Designing a minibinder against a HEPN domain protein

The starting design is a 63-residue minibinder that lays two helices against a HEPN domain-containing protein from Betaproteobacteria. All structures and changes in binding described here come from computation, not from experiment.

Target sequence: MPRAAEYENLIKTKAFEAVAPTPGAIAGFLRNAADYRSTAEELGPGRHLQVFTLAYEGYFQVVQAVLEFYEVRTKDAGRNLAIQRVSTSLGVDSQEFAFITKAHERRNGTSYVSPFPPVSKAEAATMLSILAKYLPVAHTLTGTP

Starting design: FFSPFENLSPKQFRVLRLLLIRFRRDFREYRRAKKRHGDEDDDDDDYRYRLPDFLRWAANFIF

Computed backbone of the complex, before any changes:
Amino acid sequence: MPRAAEYENLIKTKAFEAVAPTPGAIAGFLRNAADYRSTAEELGPGRHLQVFTLAYEGYFQVVQAVLEFYEVRTKDAGRNLAIQRVSTSLGVDSQEFAFITKAHERRNGTSYVSPFPPVSKAEAATMLSILAKYLPVAHTLTGTP
Amino acid sequence: FFSPFENLSPKQFRVLRLLLIRFRRDFREYRRAKKRHGDEDDDDDDYRYRLPDFLRWAANFIF
């Protein structure tokens, strides 16, 4: 599939690099994202940190599916760049984009031994709604049923 | 120590599988960062990605 022009420019400037696709990877990432979404929905609203965490990881699976579709990866540890560029490709609006950026920062502050401060109900709901909104968009963008 | 994880329901296993996807990604990113810094003295003392710590953390999602 031909890359969008912005990804070609990022390869040209060495921010991204072209990679050979892995068969089935797009579908696998989107299936994982769907599993994260449904699991977060099943936890219920009172488990804000857990819902937020699962929803964020699901959104990152969407990001990885879109990168795979465009046959690119970031050079070095470019998770933030990947989230930003793919969010643009998905048509994420400015308010959602600002939220996703903050969600990434919160995720970076977590560890398996030192939990970060509590996540609010609104933050958990917003992260899950973003995942739910953009998962179908990613299916359409990548041509995956 | 980890006996609650010995008899997980199918639903609980699905949660664990998803959290393992995250854990494996975190470990891979940690290894890439460690390799990039060229730290030859850091030979296994970072315990952020130990299985017991992960399982304690994961229990907050499963139970």
């Amino acid at each position: 599939m031909p890359r969008a022009a912005e990804y070609e420019n990022l390869i040209k400037t060495k921010a991204f690099e072209a990679v050979a696709p892995t068969p089935g990877a797009i579908a696998g990432f989107l299936r994982n994202a769907a599993d994260y979404r449904s699991t977060a929905e099943e936890l219920g609203p009172g488990r804000h940190l857990q819902v937020f965490t699962l929803a964020y990881e699901g959104y990152f699976q969407v990001v990885q599916a879109v990168l795979e579709f465009y046959e690119v990866r970031t050079k070095d540890a470019g998770r933030n760049l990947a989230i930003q560029r793919v969010s643009t490709s998905l048509g994420v609006d400015s308010q959602e984009f600002a939220f996703i950026t903050k969600a990434h920062e919160r995720r970076n502050g977590t560890s398996y031994v030192s939990p970060f401060p509590p996540v609010s109900k609104a933050e958990a709901a917003t992260m899950l709604s973003i995942l739910a909104k953009y998962l179908p968009v990613a299916h359409t963008l990548t041509g995956t049923p | 120590f980890f006996s609650p994880f010995e008899n997980l329901s199918p639903k609980q296993f699905r949660v664990l599988r998803l959290l393992l996807i995250r854990f494996r990604r975190d470990f891979r990113e940690y290894r890439r960062a460690k390799k990039r810094h060229g730290d030859e003295d850091d030979d296994d003392d970072d315990y952020r990605y130990r299985l017991p710590d992960f399982l304690r953390w994961a229990a907050n999602f499963i139970f």

The binder's first helix makes the salt bridges, pairing Arg17, Arg22, Asp26 and Glu29 with the target's Asp35, Glu57, Arg107 and Arg79, respectively. Its Leu18 lies against a target helix, and its Phe23 meets the target's loop residue Tyr112. The second helix brings Tyr49, Phe54 and Trp57 to that same tyrosine and rests Phe61 on the target's Gln50 and Thr53.

Each step changes the binder and compares it with the running best, initially the starting design.

1. What happens on changing arginine 22 to serine and isoleucine 62 to phenylalanine? Result: the variant is predicted to bind much more weakly, with no reliable placement on the target. Arg22 pairs with the target's Glu57, and a short, neutral serine cannot replace that salt bridge. This seems the likelier cause, since Ile62 only grazes the target's Arg47.

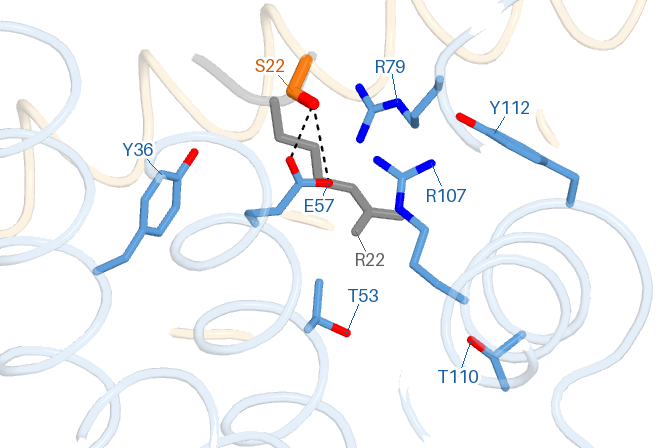
Arginine 22 to serine near target Glu57, Arg107 and Tyr112, with the old side chain gray, the new one orange and target residues blue. Each close-up shows one of several predicted models, with close polar atoms joined by dashes; some don't hold up in repeat predictions, and the text doesn't count them.

2. How does the design respond to glutamate 29 to arginine and phenylalanine 61 to leucine? Result: predicted binding is far weaker, and the pose is uncertain. Reversing Glu29's charge would turn attraction to the target's Arg79 into repulsion. Leucine also offers less surface than Phe61 to the target's Gln50 and Thr53, so either change could be responsible.

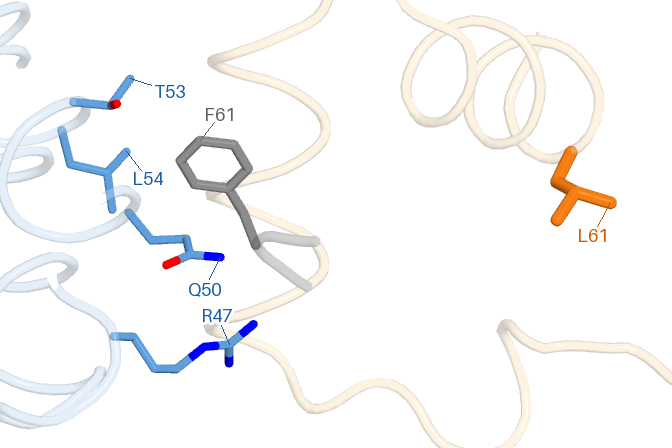
Phenylalanine 61 to leucine, overlaid on the earlier pose, with target Gln50, Thr53 and Leu54.

3. What follows from arginine 22 to histidine and phenylalanine 61 to serine? Result: the model predicts much weaker binding and finds no convincing pose. Histidine is shorter than arginine and mostly uncharged, probably a poor partner for the target's Glu57. Serine gives up the ring that covers the target's Gln50 and Thr53.

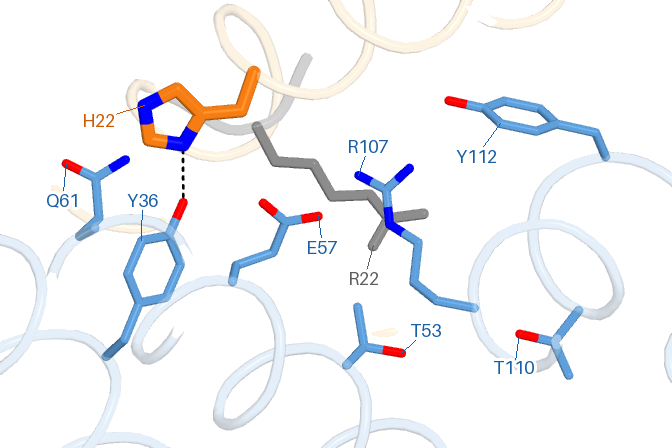
Arginine 22 to histidine, with target Tyr36, Glu57 and Arg107.

4. What about leucine 18 to valine, tyrosine 49 to asparagine and asparagine 60 to proline? Result: this version is predicted to bind far more weakly and cannot be placed with confidence. Valine may fall short of the target's Asp35, Tyr36 and Thr39, where Leu18 nestles, and asparagine lacks the ring Tyr49 sets against target Tyr112. Proline could distort the helix where Asn60's backbone hydrogen-bonds to target Arg47 and Gln50.

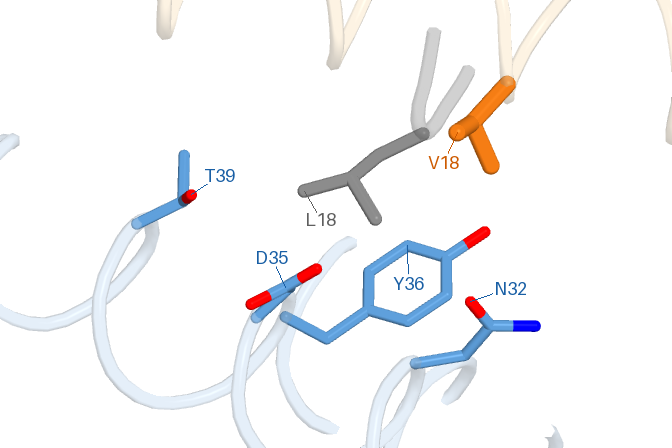
Leucine 18 to valine, overlaid on the earlier pose, with target Asp35, Tyr36 and Thr39.

5. What is the effect of leucine 19 to valine and isoleucine 21 to aspartate? Result: a large drop in binding is predicted, with no dependable pose. The old contacts explain little: Leu19 only brushes the target's Leu54, and Ile21 its Asn32, Tyr36 and Gln61. Perhaps a charge is costly in that partly covered spot, or the helix suffers, as both new residues are poorer helix formers.

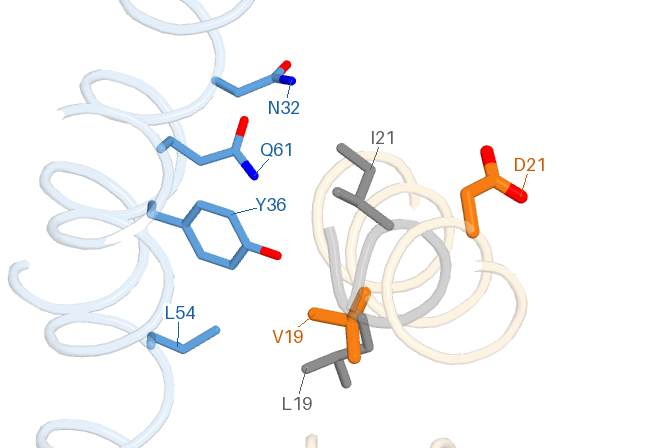
Isoleucine 21 to aspartate and leucine 19 to valine, overlaid on the earlier pose, with target Asn32, Tyr36, Leu54 and Gln61.

6. How do phenylalanine 23 to leucine and phenylalanine 61 to glutamine fare? Result: the design is predicted to bind much more weakly, and its position is unresolved. Phe23 rests on the target's Tyr112, and Phe61 on its Gln50 and Thr53. Broad, flat rings may cover these surfaces better than a smaller leucine or a polar glutamine can.

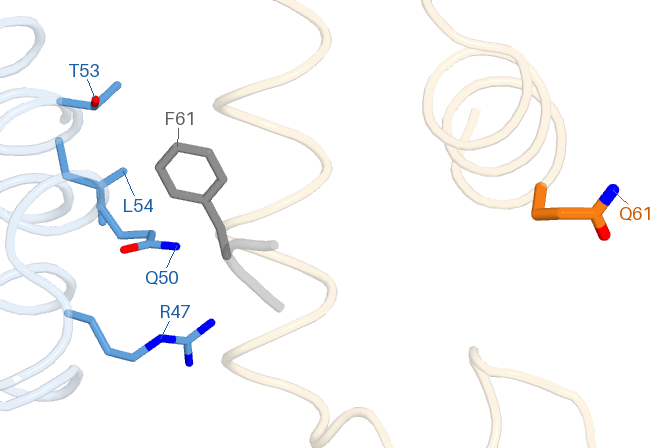
Phenylalanine 61 to glutamine, overlaid on the earlier pose, with target Gln50, Thr53 and Leu54.

7. What comes of aspartate 26 to asparagine and glutamate 29 to alanine? Result: far weaker binding is expected, and no trustworthy complex emerges. Both changes remove a negative charge, Asp26's facing the target's Arg107 and Glu29's facing its Arg79. Asparagine keeps aspartate's size and can still hydrogen-bond, so the lost salt bridges are a plausible cause.

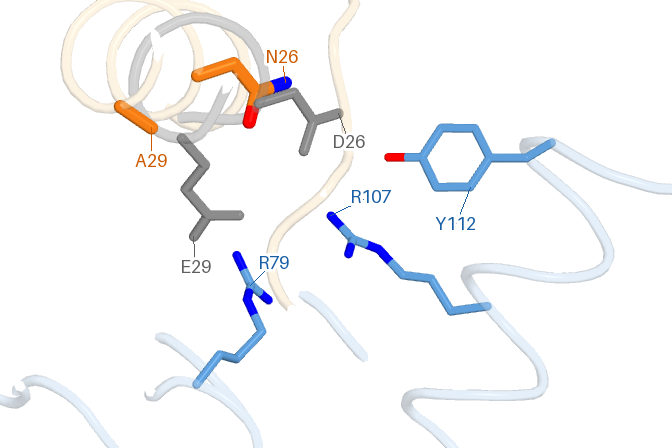
Aspartate 26 to asparagine and glutamate 29 to alanine, with target Arg79, Arg107 and Tyr112.

8. What if we change arginine 17 to methionine, leucine 18 to tyrosine and aspartate 26 to proline? Result: predicted binding falls sharply, leaving the pose in doubt. Methionine cannot keep Arg17's salt bridge to the target's Asp35, and tyrosine may crowd Leu18's place beside target Tyr36. Proline removes the charge facing target Arg107 and may kink the helix.

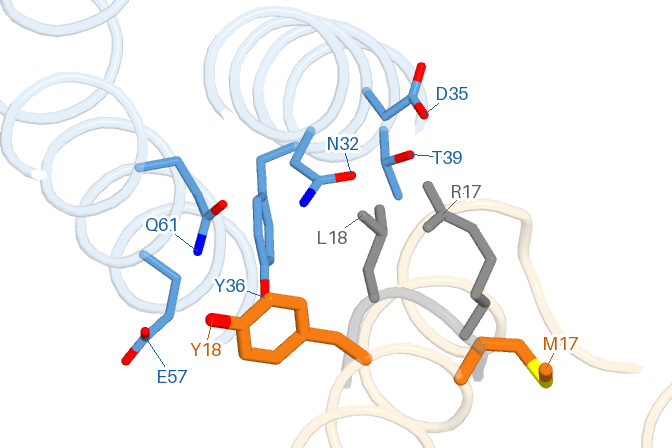
Leucine 18 to tyrosine and arginine 17 to methionine, overlaid on the earlier pose, with target Asp35, Tyr36 and Thr39.

9. Where do arginine 14 to lysine and phenylalanine 54 to isoleucine lead? Result: the variant is predicted to bind far more weakly, without a credible pose. Arg14 makes only glancing contact with the target's Glu42, and lysine preserves its charge. Suspicion therefore falls more on losing Phe54's ring against target Tyr112, though the changes are not tested separately.

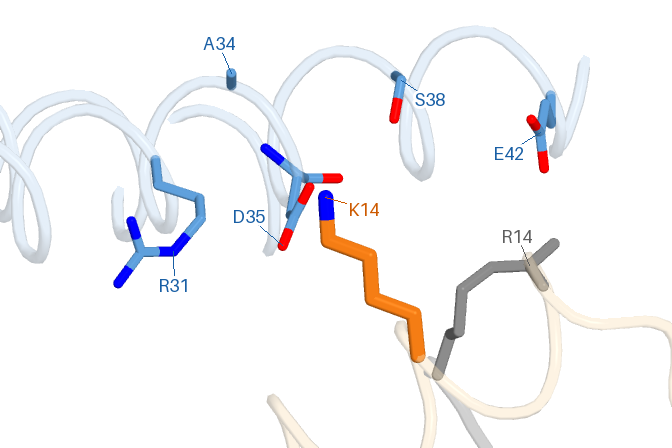
Arginine 14 to lysine, overlaid on the earlier pose, with target Asp35, Ser38 and Glu42.

10. What happens with valine 15 to isoleucine and proline 52 to glutamate? Result: the design is predicted to bind more tightly and becomes the running best, carrying both changes forward. Val15 just reaches the target's Thr39, while the larger isoleucine also brushes Leu43. Position 52 has no lasting target contact either way, but removing proline may steady the second helix. The binder's Lys11 gains a hydrogen bond to the backbone of target Glu42, while its Asn60 loses its backbone hydrogen bonds to the target.

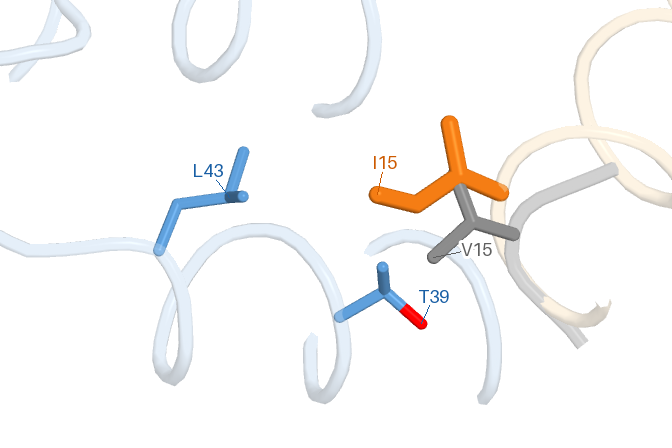
Valine 15 to isoleucine, with target Thr39 and Leu43.

11. How do leucine 16 to phenylalanine, arginine 25 to glutamate and arginine 50 to methionine affect it? Result: tighter binding is predicted, and all three changes enter the running best. Arg25 hydrogen-bonds to the target's Gln64 but sits near its positive Arg79. Glutamate removes that repulsion and bonds to both Gln61 and Gln64 of the target, perhaps outweighing its own closeness to the negative Glu57. Met50 newly grazes target Tyr112 as the binder's Tyr49 loses its packing there, and position 16 stays off the interface. No change can be credited alone.

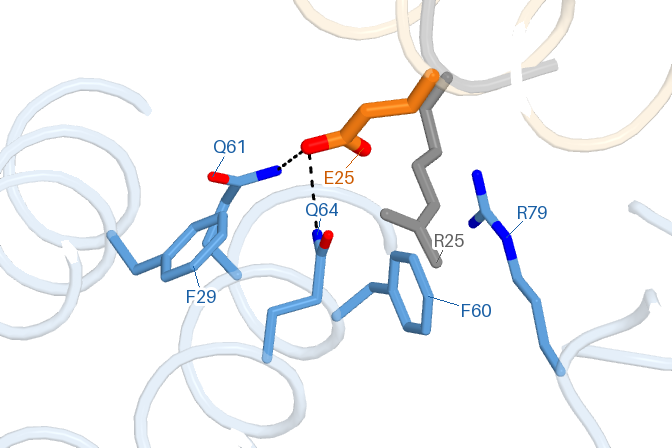
Arginine 25 to glutamate, with target Gln61, Gln64 and Arg79.

12. What about aspartate 26 to glutamate, alanine 33 to valine and methionine 50 to leucine? Result: this variant is predicted to bind more weakly. In the running best, Asp26 bridges the target's Arg79 and Arg107 and hydrogen-bonds to its Tyr112. The longer glutamate keeps only the Arg107 bridge and approaches target Glu57, suggesting that length matters as well as charge. Leu50 and the binder's Phe23 lose contact with target Tyr112, while position 33 still just skims target Ala77.

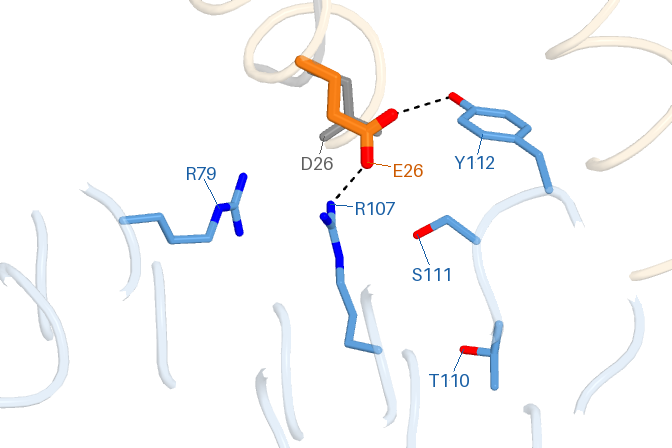
Aspartate 26 to glutamate, with target Arg79, Arg107 and Tyr112.

13. What follows from phenylalanine 1 to leucine, lysine 11 to leucine and arginine 31 to phenylalanine? Result: predicted binding is about the same, so the running best stays. Positions 1 and 31 have no persistent target contact before or after. Leu11 packs against the target's Glu42 where lysine hydrogen-bonded to its backbone, apparently an even trade.

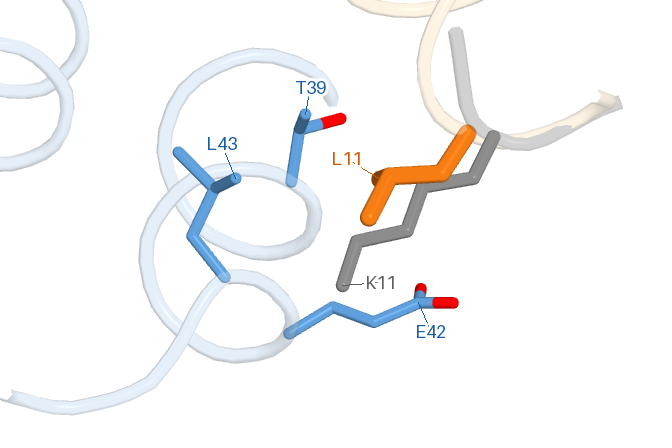
Lysine 11 to leucine, with target Thr39, Glu42 and Leu43.

14. How does the design take phenylalanine 23 to serine, glutamate 29 to glutamine and phenylalanine 54 to tyrosine? Result: it is predicted to bind much more weakly, with no secure placement. Serine removes a ring from the target's Tyr112, and Tyr54 adds a hydroxyl that may not fit there. Neutral glutamine also forfeits Glu29's salt bridge to target Arg79.

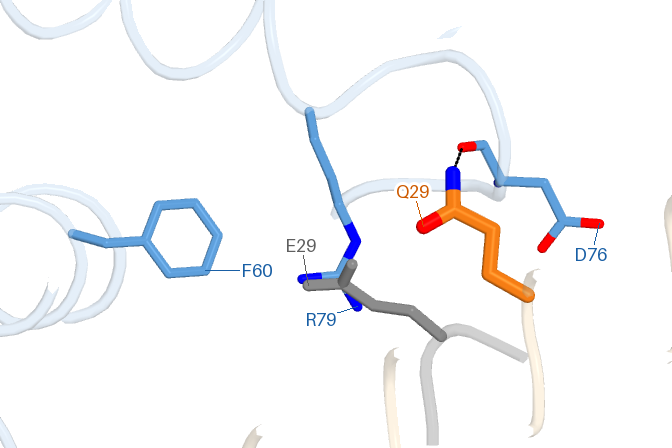
Glutamate 29 to glutamine, with target Phe60, Asp76 and Arg79.

15. What comes of arginine 17 to glutamine, leucine 19 to tyrosine and phenylalanine 54 to tryptophan? Result: the model expects far weaker binding and cannot settle on a pose. Glutamine lacks the charge that pairs Arg17 with the target's Asp35. The larger rings at positions 19 and 54 may be too bulky beside target Leu54 and Tyr112, respectively.

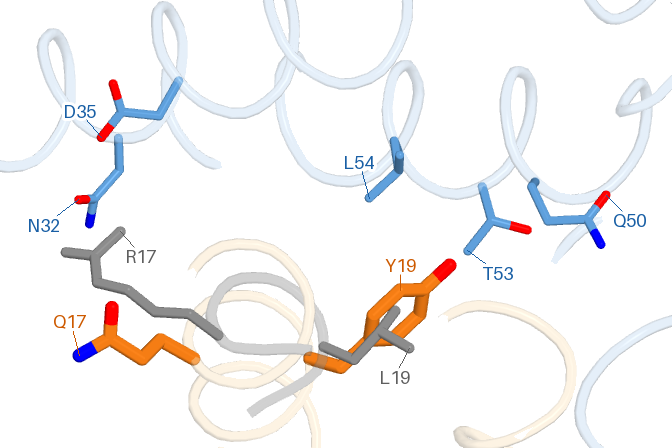
Leucine 19 to tyrosine and arginine 17 to glutamine, with target Asp35, Thr53 and Leu54.

16. What is the effect of lysine 11 to valine and arginine 32 to aspartate? Result: binding is predicted to be essentially unchanged, and neither change is kept. Val11 swaps a hydrogen bond for packing on the target's Glu42. Asp32 turns repulsion from target Arg73 into a salt bridge but gives up Arg32's hydrogen bonds to the backbone of target Thr74 and Lys75. The gains and losses may simply cancel.

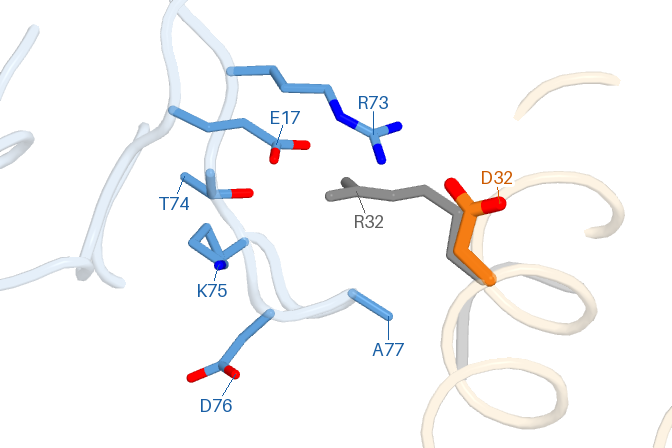
Arginine 32 to aspartate, with target Arg73, Thr74 and Lys75.

17. What happens with lysine 11 to methionine, aspartate 26 to tyrosine and glutamate 29 to lysine? Result: much weaker binding is predicted, and the arrangement is unreliable. Position 11 has tolerated other nonpolar residues, which points toward the two lost acids. Tyrosine puts neutral bulk by the target's Arg107, and lysine sets a positive charge against its Arg79.

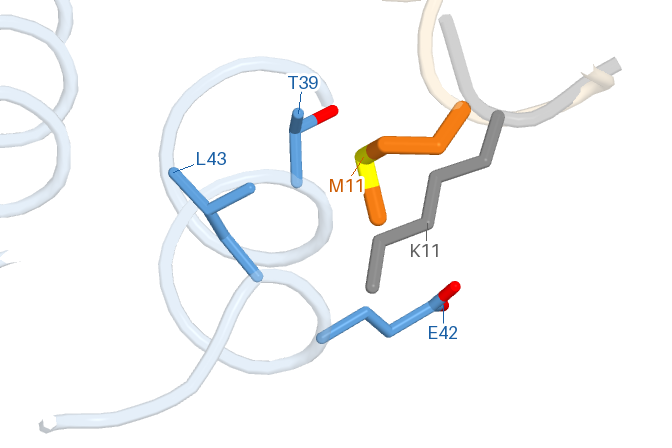
Lysine 11 to methionine, with target Thr39, Glu42 and Leu43.

18. How do leucine 19 to methionine and glutamate 29 to glutamine fare? Result: the design is predicted to bind more weakly. Met19 packs against the target's Tyr36, where leucine only brushed its Leu54. Gln29 rests on target Ala77 and loses glutamate's salt bridge to Arg79, a likely cost. A pose survives here, suggesting that the other changes in step 14 contributed to its larger loss.

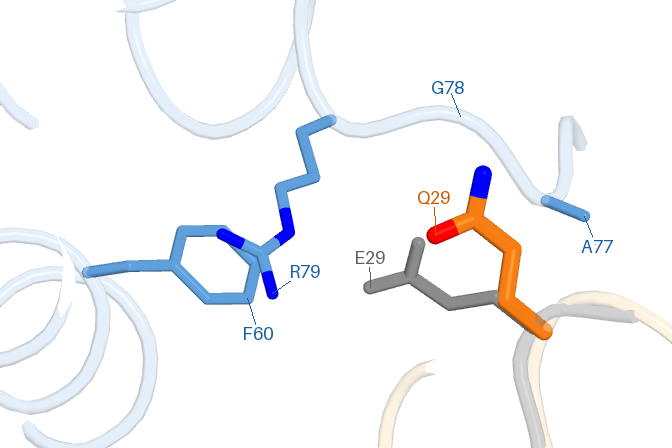
Glutamate 29 to glutamine, with target Ala77 and Arg79.

19. What if we change isoleucine 15 to tyrosine, leucine 19 to threonine and phenylalanine 61 to tyrosine? Result: the variant is predicted to bind far more weakly, and its pose is doubtful. Tyr15 may be too large beside the target's Thr39 and Leu43, while Thr19 is smaller and more polar than leucine. Tyr61 adds a hydroxyl to a ring lying against target Gln50, Thr53 and Leu54. Any of these could matter.

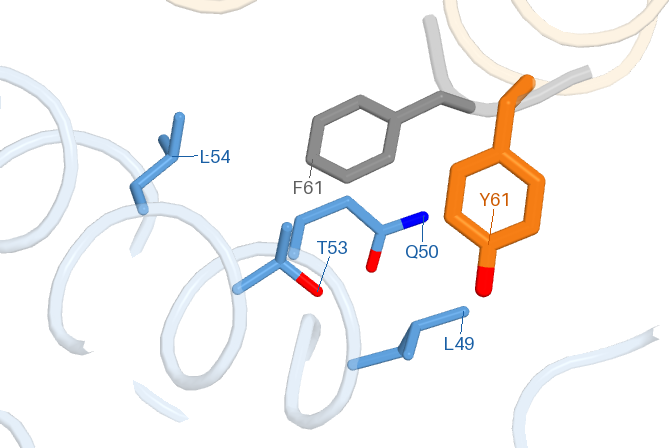
Phenylalanine 61 to tyrosine, overlaid on the earlier pose, with target Gln50, Thr53 and Leu54.

The best design overall comes from step 11. It carries Ile15, Phe16, Glu25, Met50 and Glu52, has a confidently modelled interface, and is predicted to bind much more tightly than the starting design.

Final design: FFSPFENLSPKQFRIFRLLLIRFREDFREYRRAKKRHGDEDDDDDDYRYMLEDFLRWAANFIF

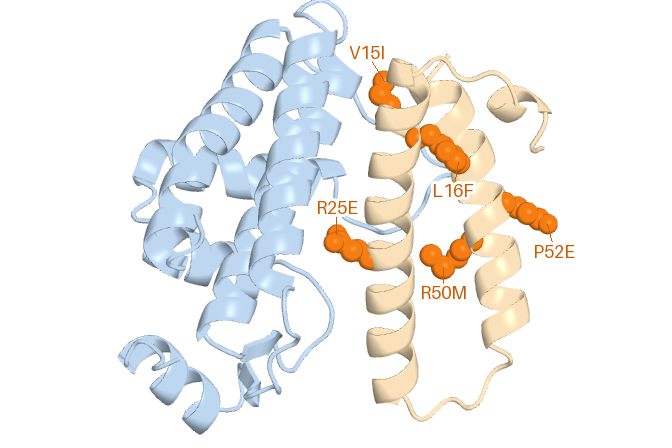
The whole final complex, with the target pale blue, the binder pale orange and side chains that differ from the start as orange spheres.

What does this target want from a binder? Because changes come in groups, each preference is an inference. Along the first helix, the predictions favor matched charges: Arg17 and Arg22 opposite the target's Asp35 and Glu57, and a short Asp26 together with Glu29 opposite its Arg107 and Arg79. Glu25, facing the target's Gln61 and Gln64, also appears to suit this region.

They favor aromatic packing too, with the binder's Phe23, Phe54 and Trp57 around target Tyr112, and its Phe61 on target Gln50, Thr53 and Leu54. Medium-sized nonpolar side chains seem to suit binder positions 15, 18, 19 and 21, while positions 11 and 32 allow more freedom.

The predictions argue against neutralizing or reversing the charges at binder positions 17, 22, 26 and 29, lengthening Asp26, replacing the interface phenylalanines even with other rings, and putting proline into the helices.